A minibinder against ribosomal protein bL21

The target was large ribosomal subunit protein bL21 from Hyphomicrobiales, possibly a single domain of it: MFAIIEHGGKQSRVSATDTITVEKIVAKDGDNIRFDNVLAVGKDEHLSVGTPRVEGAYVEAEVVKQLRTKKVVVFKKRRRQNYRRTHGHRQEMTVVRITSIVT

The starting design was a 75-residue minibinder: GGHEEEKIVPLRMTVTFNFRGKPYTETLMPYEKIKYKSEEEYREKAREFREDLEIELVRRTQEKIRQLEAEAAAQ

Predicted structure:
């Protein structure tokens, strides 16, 4: 059984025991969290799509860790006047482990 | 060797949703040609295709729902 959730404008296909990385969630490592924005639930060859959400469905997860990623934006101009480095914004993300899918 | 094999993988998917109290059901049978050099590569590619298809079907269905909502609102 799997679910398709939406978080931070991104859809994720999840099953119990999966580990996923999502947009930052303010929580401590080990905290239990819940994703209520379930777009669809599926089992075998069947996919039930919500209108717009599957009523009564949610996904439970445990926060594994918080992390930051880097986007590197390289900006170059003329060799002498602009050897400055431009780095991208850090993208804060949360790693969670899916513990259950409730429908 | 470097011999690539090719397999057609049909996937059957039944998609359901409700709109204004009416159930809708659609059965789809897309397929994908998968080229692979090992059984491990095949399994990975087949899994990725299935997972991508599932997300795409949700997007298509959500678009259809939005279209139905727009048509209803125009009445």
């Amino acid at each position: 059984m799997f679910a398709i959730i939406e978080h931070g404008g991104k859809q994720s296909r999840v099953s119990a025991t999966d580990t996923i990385t999502v947009e930052k969630i303010v929580a401590k490592d080990g905290d239990n969290i819940r994703f209520d924005n379930v777009l669809a639930v599926g089992k075998d060859e069947h996919l039930s799509v919500g209108t717009p959400r599957v009523e009564g469905a949610y996904v439970e997860a445990e926060v594994v860790k918080q992390l930051r990623t880097k986007k590197v934006v390289v900006f170059k101009k003329r060799r002498r006047q602009n050897y400055r480095r431009t780095h991208g914004h850090r993208q804060e993300m949360t790693v969670v482990r899916i513990t259950s899918i409730v429908t | 060797g470097g011999h690539e094999e090719e397999k057609i993988v049909p996937l059957r998917m039944t998609v359901t949703f409700n709109f204004r109290g009416k159930p809708y059901t659609e059965t789809l049978m897309p397929y994908e040609k998968i080229k692979y050099k090992s059984e491990e590569e095949y399994r990975e590619k087949a899994r990725e295709f299935r997972e991508d298809l599932e997300i795409e079907l949700v997007r298509r269905t959500q678009e259809k729902i939005r279209q139905l909502e727009a048509e209803a609102a125009a009445q």

The site lay mostly on the target's strands. The binder's first strand paired with target Glu45, Leu47 and Val49 through backbone hydrogen bonds. Its first helix covered a hydrophobic surface formed by target Phe2, Ile4, Leu39, Leu47 and Val49, and made polar contacts with target Gln11, Arg13 and the Gly50 to Pro52 loop. All structures and effects on binding described here were computed, not measured. Each variant was built from and compared with the baseline, the best design up to that point.

1. M13R with E54V was predicted to weaken binding greatly. Binder Met13 had rested against target Glu45, His46 and Leu47, while Glu54 had touched target Phe2 and formed a salt bridge with target Arg13. The variant could not be placed reliably on the target, so its contacts were unknown. Losing either the strand packing or the salt bridge could have been responsible.

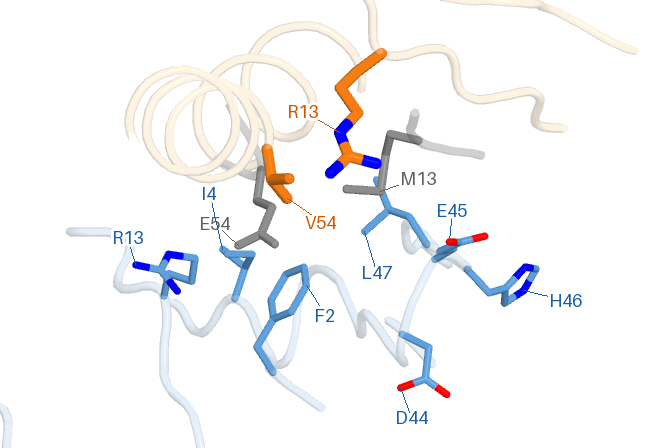
E54V and M13R, with old side chains in gray, new ones in orange, and target residues including Phe2, Arg13, Glu45, His46 and Leu47 in blue. The close-ups each come from a single predicted structure, whose polar contacts are dashed; some don't hold up in repeat predictions, and the text doesn't count them.

2. Predicted affinity was lower with V15W and N18S. Binder Val15 had packed against target Leu47, whereas tryptophan only grazed Leu47 and Val49. Ser18 gained a backbone hydrogen bond to target Thr51, but binder Arg12, Val58 and Arg59 lost contacts with target Glu45, Val49 and Gln11, respectively. The bulky ring may have fitted poorly, although it was not tested alone.

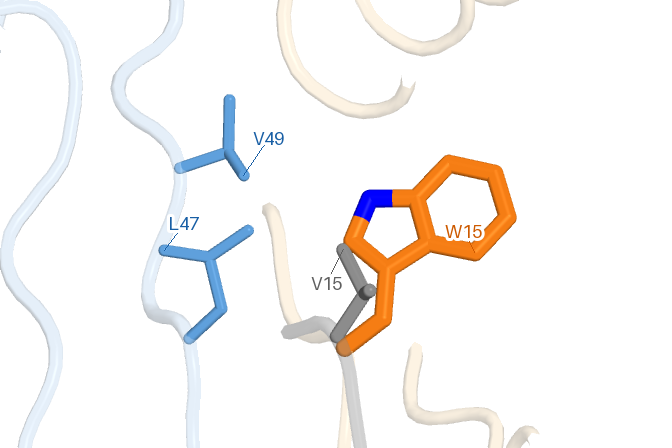
V15W beside target Leu47 and Val49.

3. E54Q with Q62H was predicted to strengthen binding, and both mutations entered the baseline. Binder Gln54 stayed against target Phe2 and replaced the salt bridge to target Arg13 with a hydrogen bond. His62 kept glutamine's hydrogen bonds to the backbone of target Gly50 and Pro52, and added packing against target Leu39 and Pro52. A ring that can both pack and hydrogen-bond plausibly suited this spot, but either mutation could have supplied the gain.

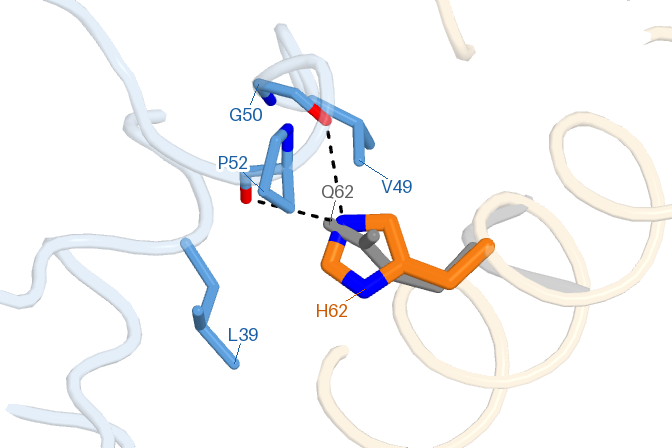
Q62H with target Leu39, Val49, Gly50 and Pro52.

4. H62D alone had a strongly negative predicted effect. The histidine's packing and its hydrogen bonds to the target loop disappeared, and the binder adopted a different pose in which Asp62 formed a salt bridge with target Arg13. A short, charged side chain that cannot donate hydrogen bonds was probably a poor match for the surface around target Leu39 and Pro52.

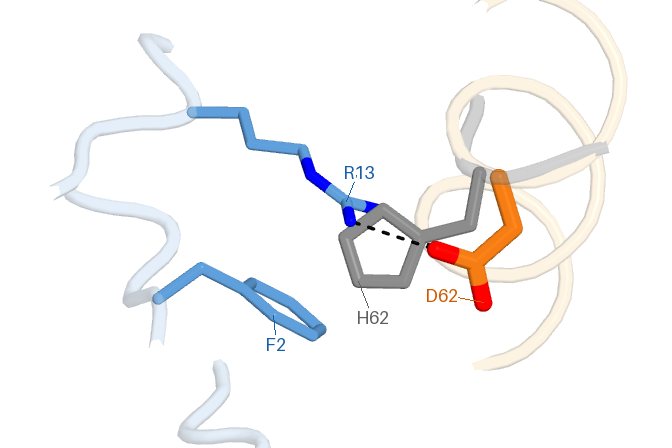
H62D with target Phe2 and Arg13, the old binder superimposed on the new pose.

5. T14N with V58L underperformed by a wide margin in silico. Binder Asn14 retained the backbone pairing with target Glu45 and Leu47 and added a hydrogen bond to target His46. Leu58 touched target Ile4, Leu39 and Val49, as the baseline's valine had. However, binder Ile55 left target Ile4, and Arg59 and His62 lost their hydrogen bonds to target Gln11 and Pro52, respectively. The longer leucine may have nudged the helix away, though Asn14 could also have contributed.

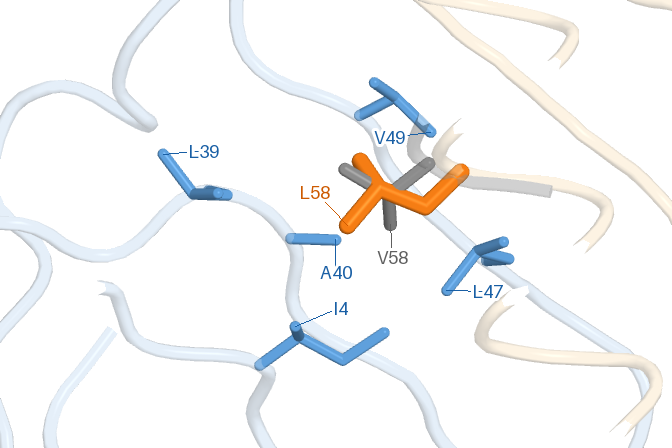
V58L among target Ile4, Leu39, Ala40, Leu47 and Val49.

6. Pairing V58L with T16S was predicted to impair binding severely. Binder Ser16 preserved the strand pairing but hydrogen-bonded to target His46 instead of Ser48. Leu58 again kept valine's partners, while Arg59 lost its bond to target Gln11 and His62 lost its bonds to target Gly50 and Pro52. Similar losses along the helix in variants 5 and 6 cast suspicion on the shared leucine without isolating it.

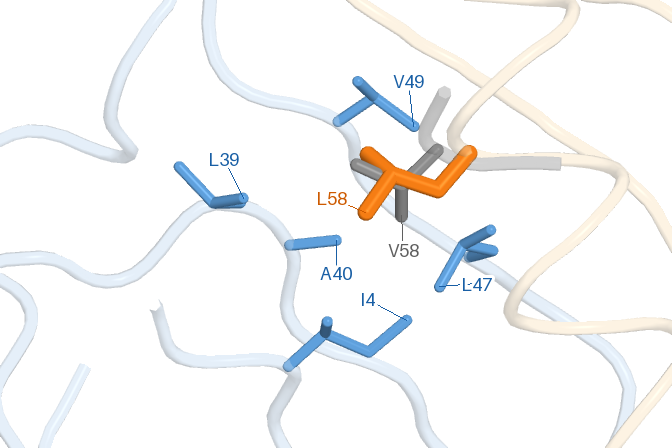
V58L in the T16S variant, with target Ile4, Leu39, Ala40, Leu47 and Val49.

7. K37R and Y42F left predicted affinity essentially unchanged and were not kept. Neither binder position, 37 in a loop or 42 in the first helix, made a lasting contact with the target before or after. That was consistent with a neutral result for two conservative substitutions.

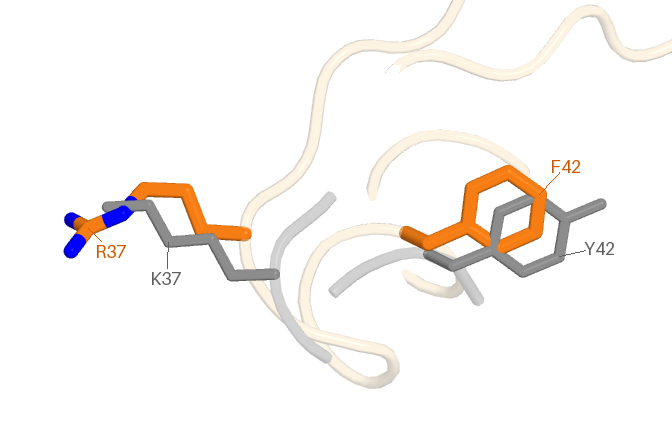
K37R and Y42F, with no target residue close enough to draw.

8. The predicted effect of N18D with T61I was negative. On the binder's first strand, Asn18 had only brushed target Thr51, and Asp18 made a backbone hydrogen bond to it. On the helix, Ile61 lay against target Val49 just as threonine had. These contacts did not explain the decline.

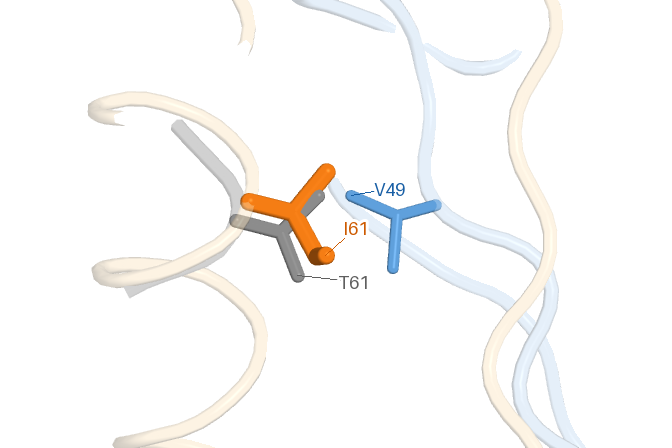
T61I next to target Val49.

9. E5L with P10R outperformed the baseline in silico, and both mutations were carried forward. The two positions lay in the binder's first strand, and neither the old nor the new residues engaged the target consistently. An effect on the binder's own fold or charge was possible, but the contacts offered no explanation.

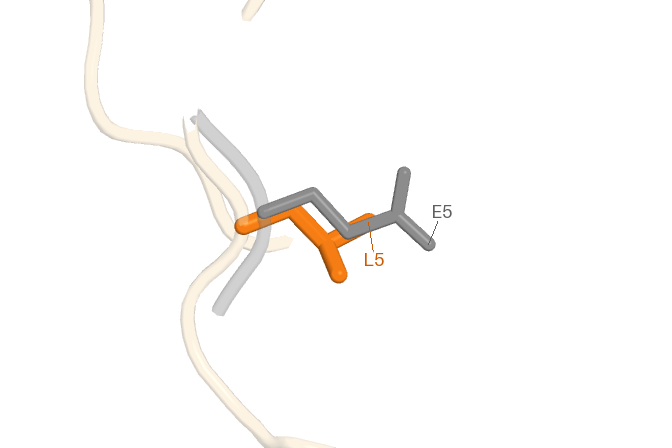
E5L, with no target residue near enough to show.

10. E51L was predicted to weaken binding. Glu51 on the binder helix had both packed against target Arg13 and formed a salt bridge with it, and leucine kept only the packing. Binder Ile55 gained a contact with target Ser12, evidently without compensating. This single mutation suggested that the charge pair mattered, perhaps especially now that binder position 54 was neutral.

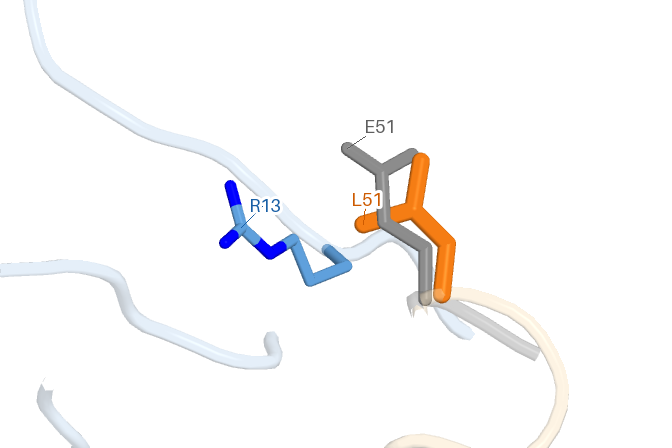
E51L beside target Arg13.

11. V58W lowered predicted affinity. Tryptophan kept valine's contacts with target Ile4, Leu39 and Val49, reached target Gln11 and Ala40, and hydrogen-bonded to the Leu39 backbone. The binder shifted, gaining contacts such as its Glu51 against target Phe2, but its Met13 left target Glu45 and its Thr14 lost the backbone bonds to target Glu45 and Leu47. Making room for the large ring apparently cost more in strand pairing than the extra packing returned.

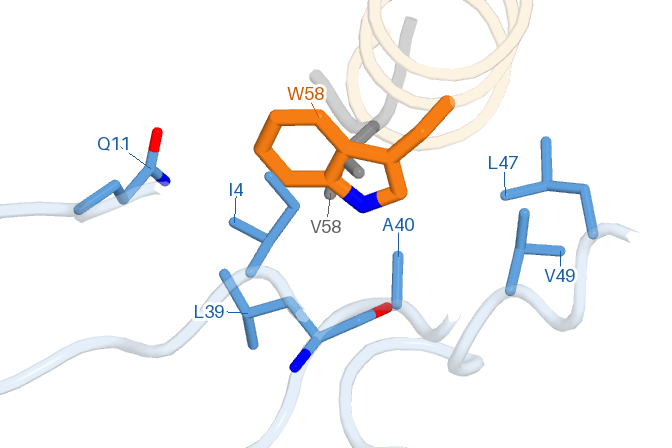
V58W among target Ile4, Gln11, Leu39, Ala40, Leu47 and Val49.

12. With T16L and V58Y, predicted affinity was much lower. Binder Leu16 maintained the backbone pairing and touched target His46, but lacked the hydroxyl for a bond to target Ser48. Tyr58 added target Ala40 to valine's partners, and binder Met13 and Val15 gained packing along the target strand. Meanwhile, binder Ile55 lost target Ile4, and His62 lost target Leu39 and Gly50. Crowding under the helix, the missing hydroxyl or both may have been to blame.

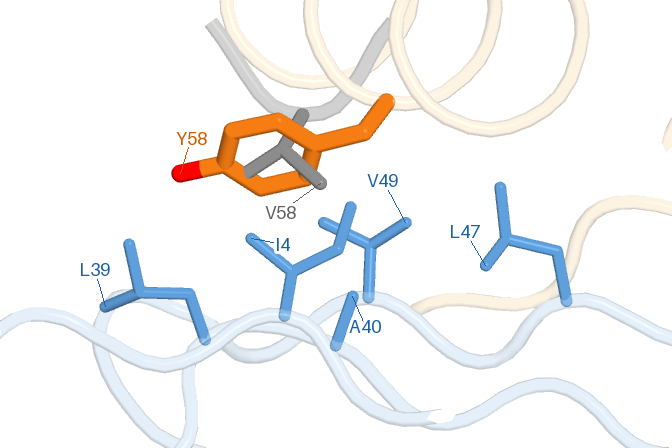
V58Y with target Ile4, Leu39, Ala40, Leu47 and Val49.

13. R59I with I65M was predicted to impair binding sharply. Binder Arg59, only marginally in contact with target Gln11 in this baseline, gave way to an isoleucine that packed against it. Met65 met target Thr51 as Ile65 had. Binder Val15 and His62 gained contact with target Val49, but Met13 left target Glu45 and Thr14 lost its backbone pairing. As in variant 11, changes on the helix seemed to loosen the strand, though neither mutation could be singled out.

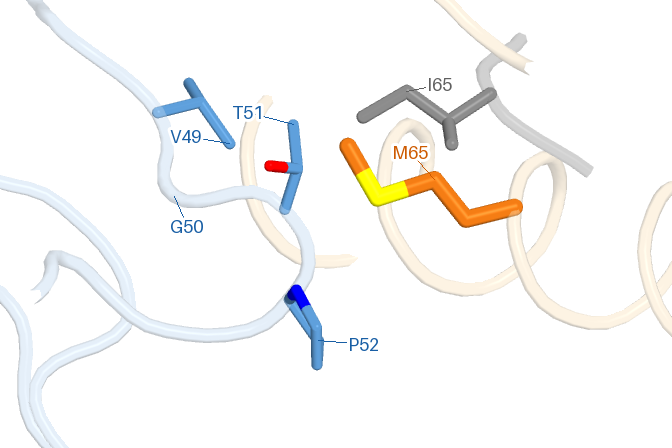
I65M alongside target Val49, Gly50, Thr51 and Pro52.

14. V58S and I65E together had a large negative predicted effect. Binder Val58 had sat on target Ile4, Leu39 and Val49, and Ile65 on target Thr51. No dependable model of the new complex emerged. Putting polar side chains at both positions probably removed hydrophobic support from the helix, but their separate costs were unknown.

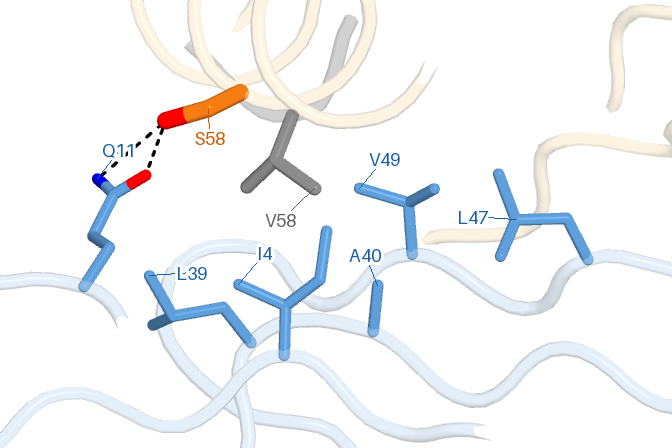
V58S with target Ile4, Gln11, Leu39, Ala40, Leu47 and Val49.

15. L28Y was predicted to improve binding and joined the baseline. Position 28, in the binder's second strand, had no persistent target contact as either residue. On the first strand, however, Met13 gained packing against target His46 and Leu47, and Val15 against target Leu47, restoring contacts seen in the starting design. Tyrosine may have helped indirectly by supporting that strand.

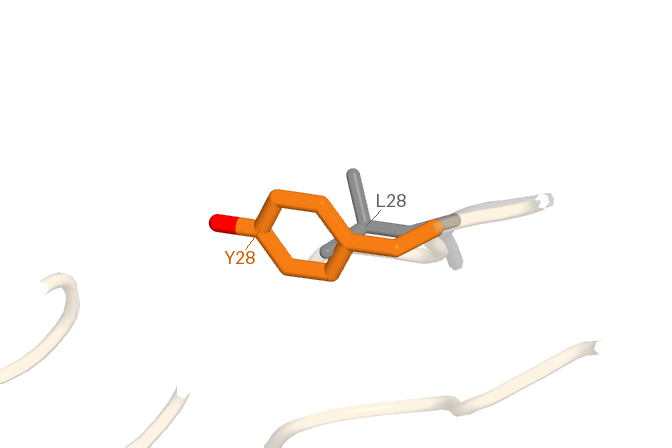
L28Y, with no target residue within drawing range.

16. I8L with Y42F performed about the same as the baseline in silico, and the pair was not adopted. Binder position 8 in the first strand and position 42 in the helix lacked stable target contacts both before and after, so these mild changes presumably had little to disturb.

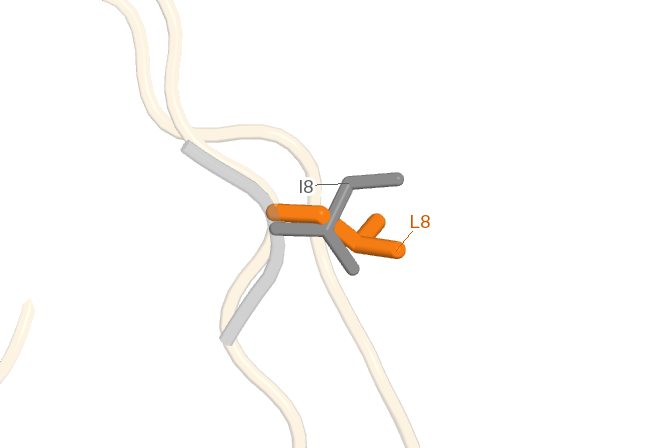
I8L, with no target residue close enough to appear.

The best design was variant 15, which carried E5L, P10R, L28Y, E54Q and Q62H. Its predicted affinity was far higher than that of the starting design, and its interface was modelled with confidence.

Its sequence was: GGHELEKIVRLRMTVTFNFRGKPYTETYMPYEKIKYKSEEEYREKAREFREDLQIELVRRTHEKIRQLEAEAAAQ

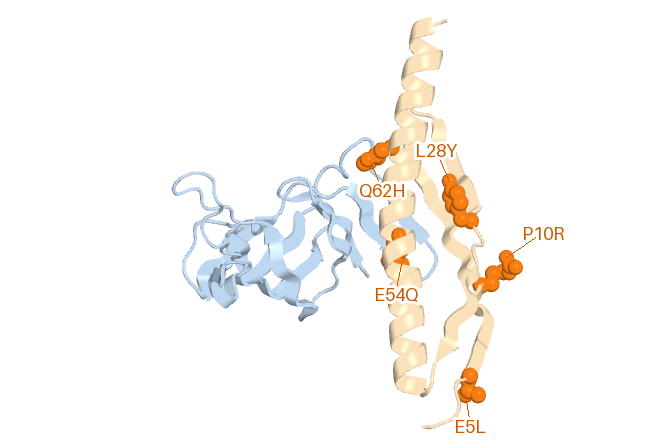
The final complex, with the target in pale blue, the binder in pale orange and side chains that differ from the start as orange spheres.

The predictions favored a binder that kept its strand paired with the target while its helix stayed closely seated. On the strand, Thr14 and Thr16 supplied backbone bonds to target Glu45, Leu47 and Val49, with Thr16 also bonding to target Ser48. Hydrophobic Met13, Val15 and Phe17 packed along the same target segment. On the helix, the preferred arrangement was an acidic residue at 51 and a hydrogen-bonding one at 54 facing target Arg13, a compact valine at 58 over target Ile4, Leu39 and Val49, and histidine at 62 against the Gly50 to Pro52 loop. Binder Arg59, Thr61 and Ile65 completed the contact with target Gln11, Val49 and Thr51.

Single mutations argued against leucine at binder position 51, tryptophan at 58 and aspartate at 62. Every other replacement of Val58, larger or more polar, also underperformed in silico, though always alongside a second mutation. Added contacts did not raise predicted affinity when strand pairing or the hydrogen bonds to the loop were lost, whereas some changes outside the interface, such as tyrosine at 28, did.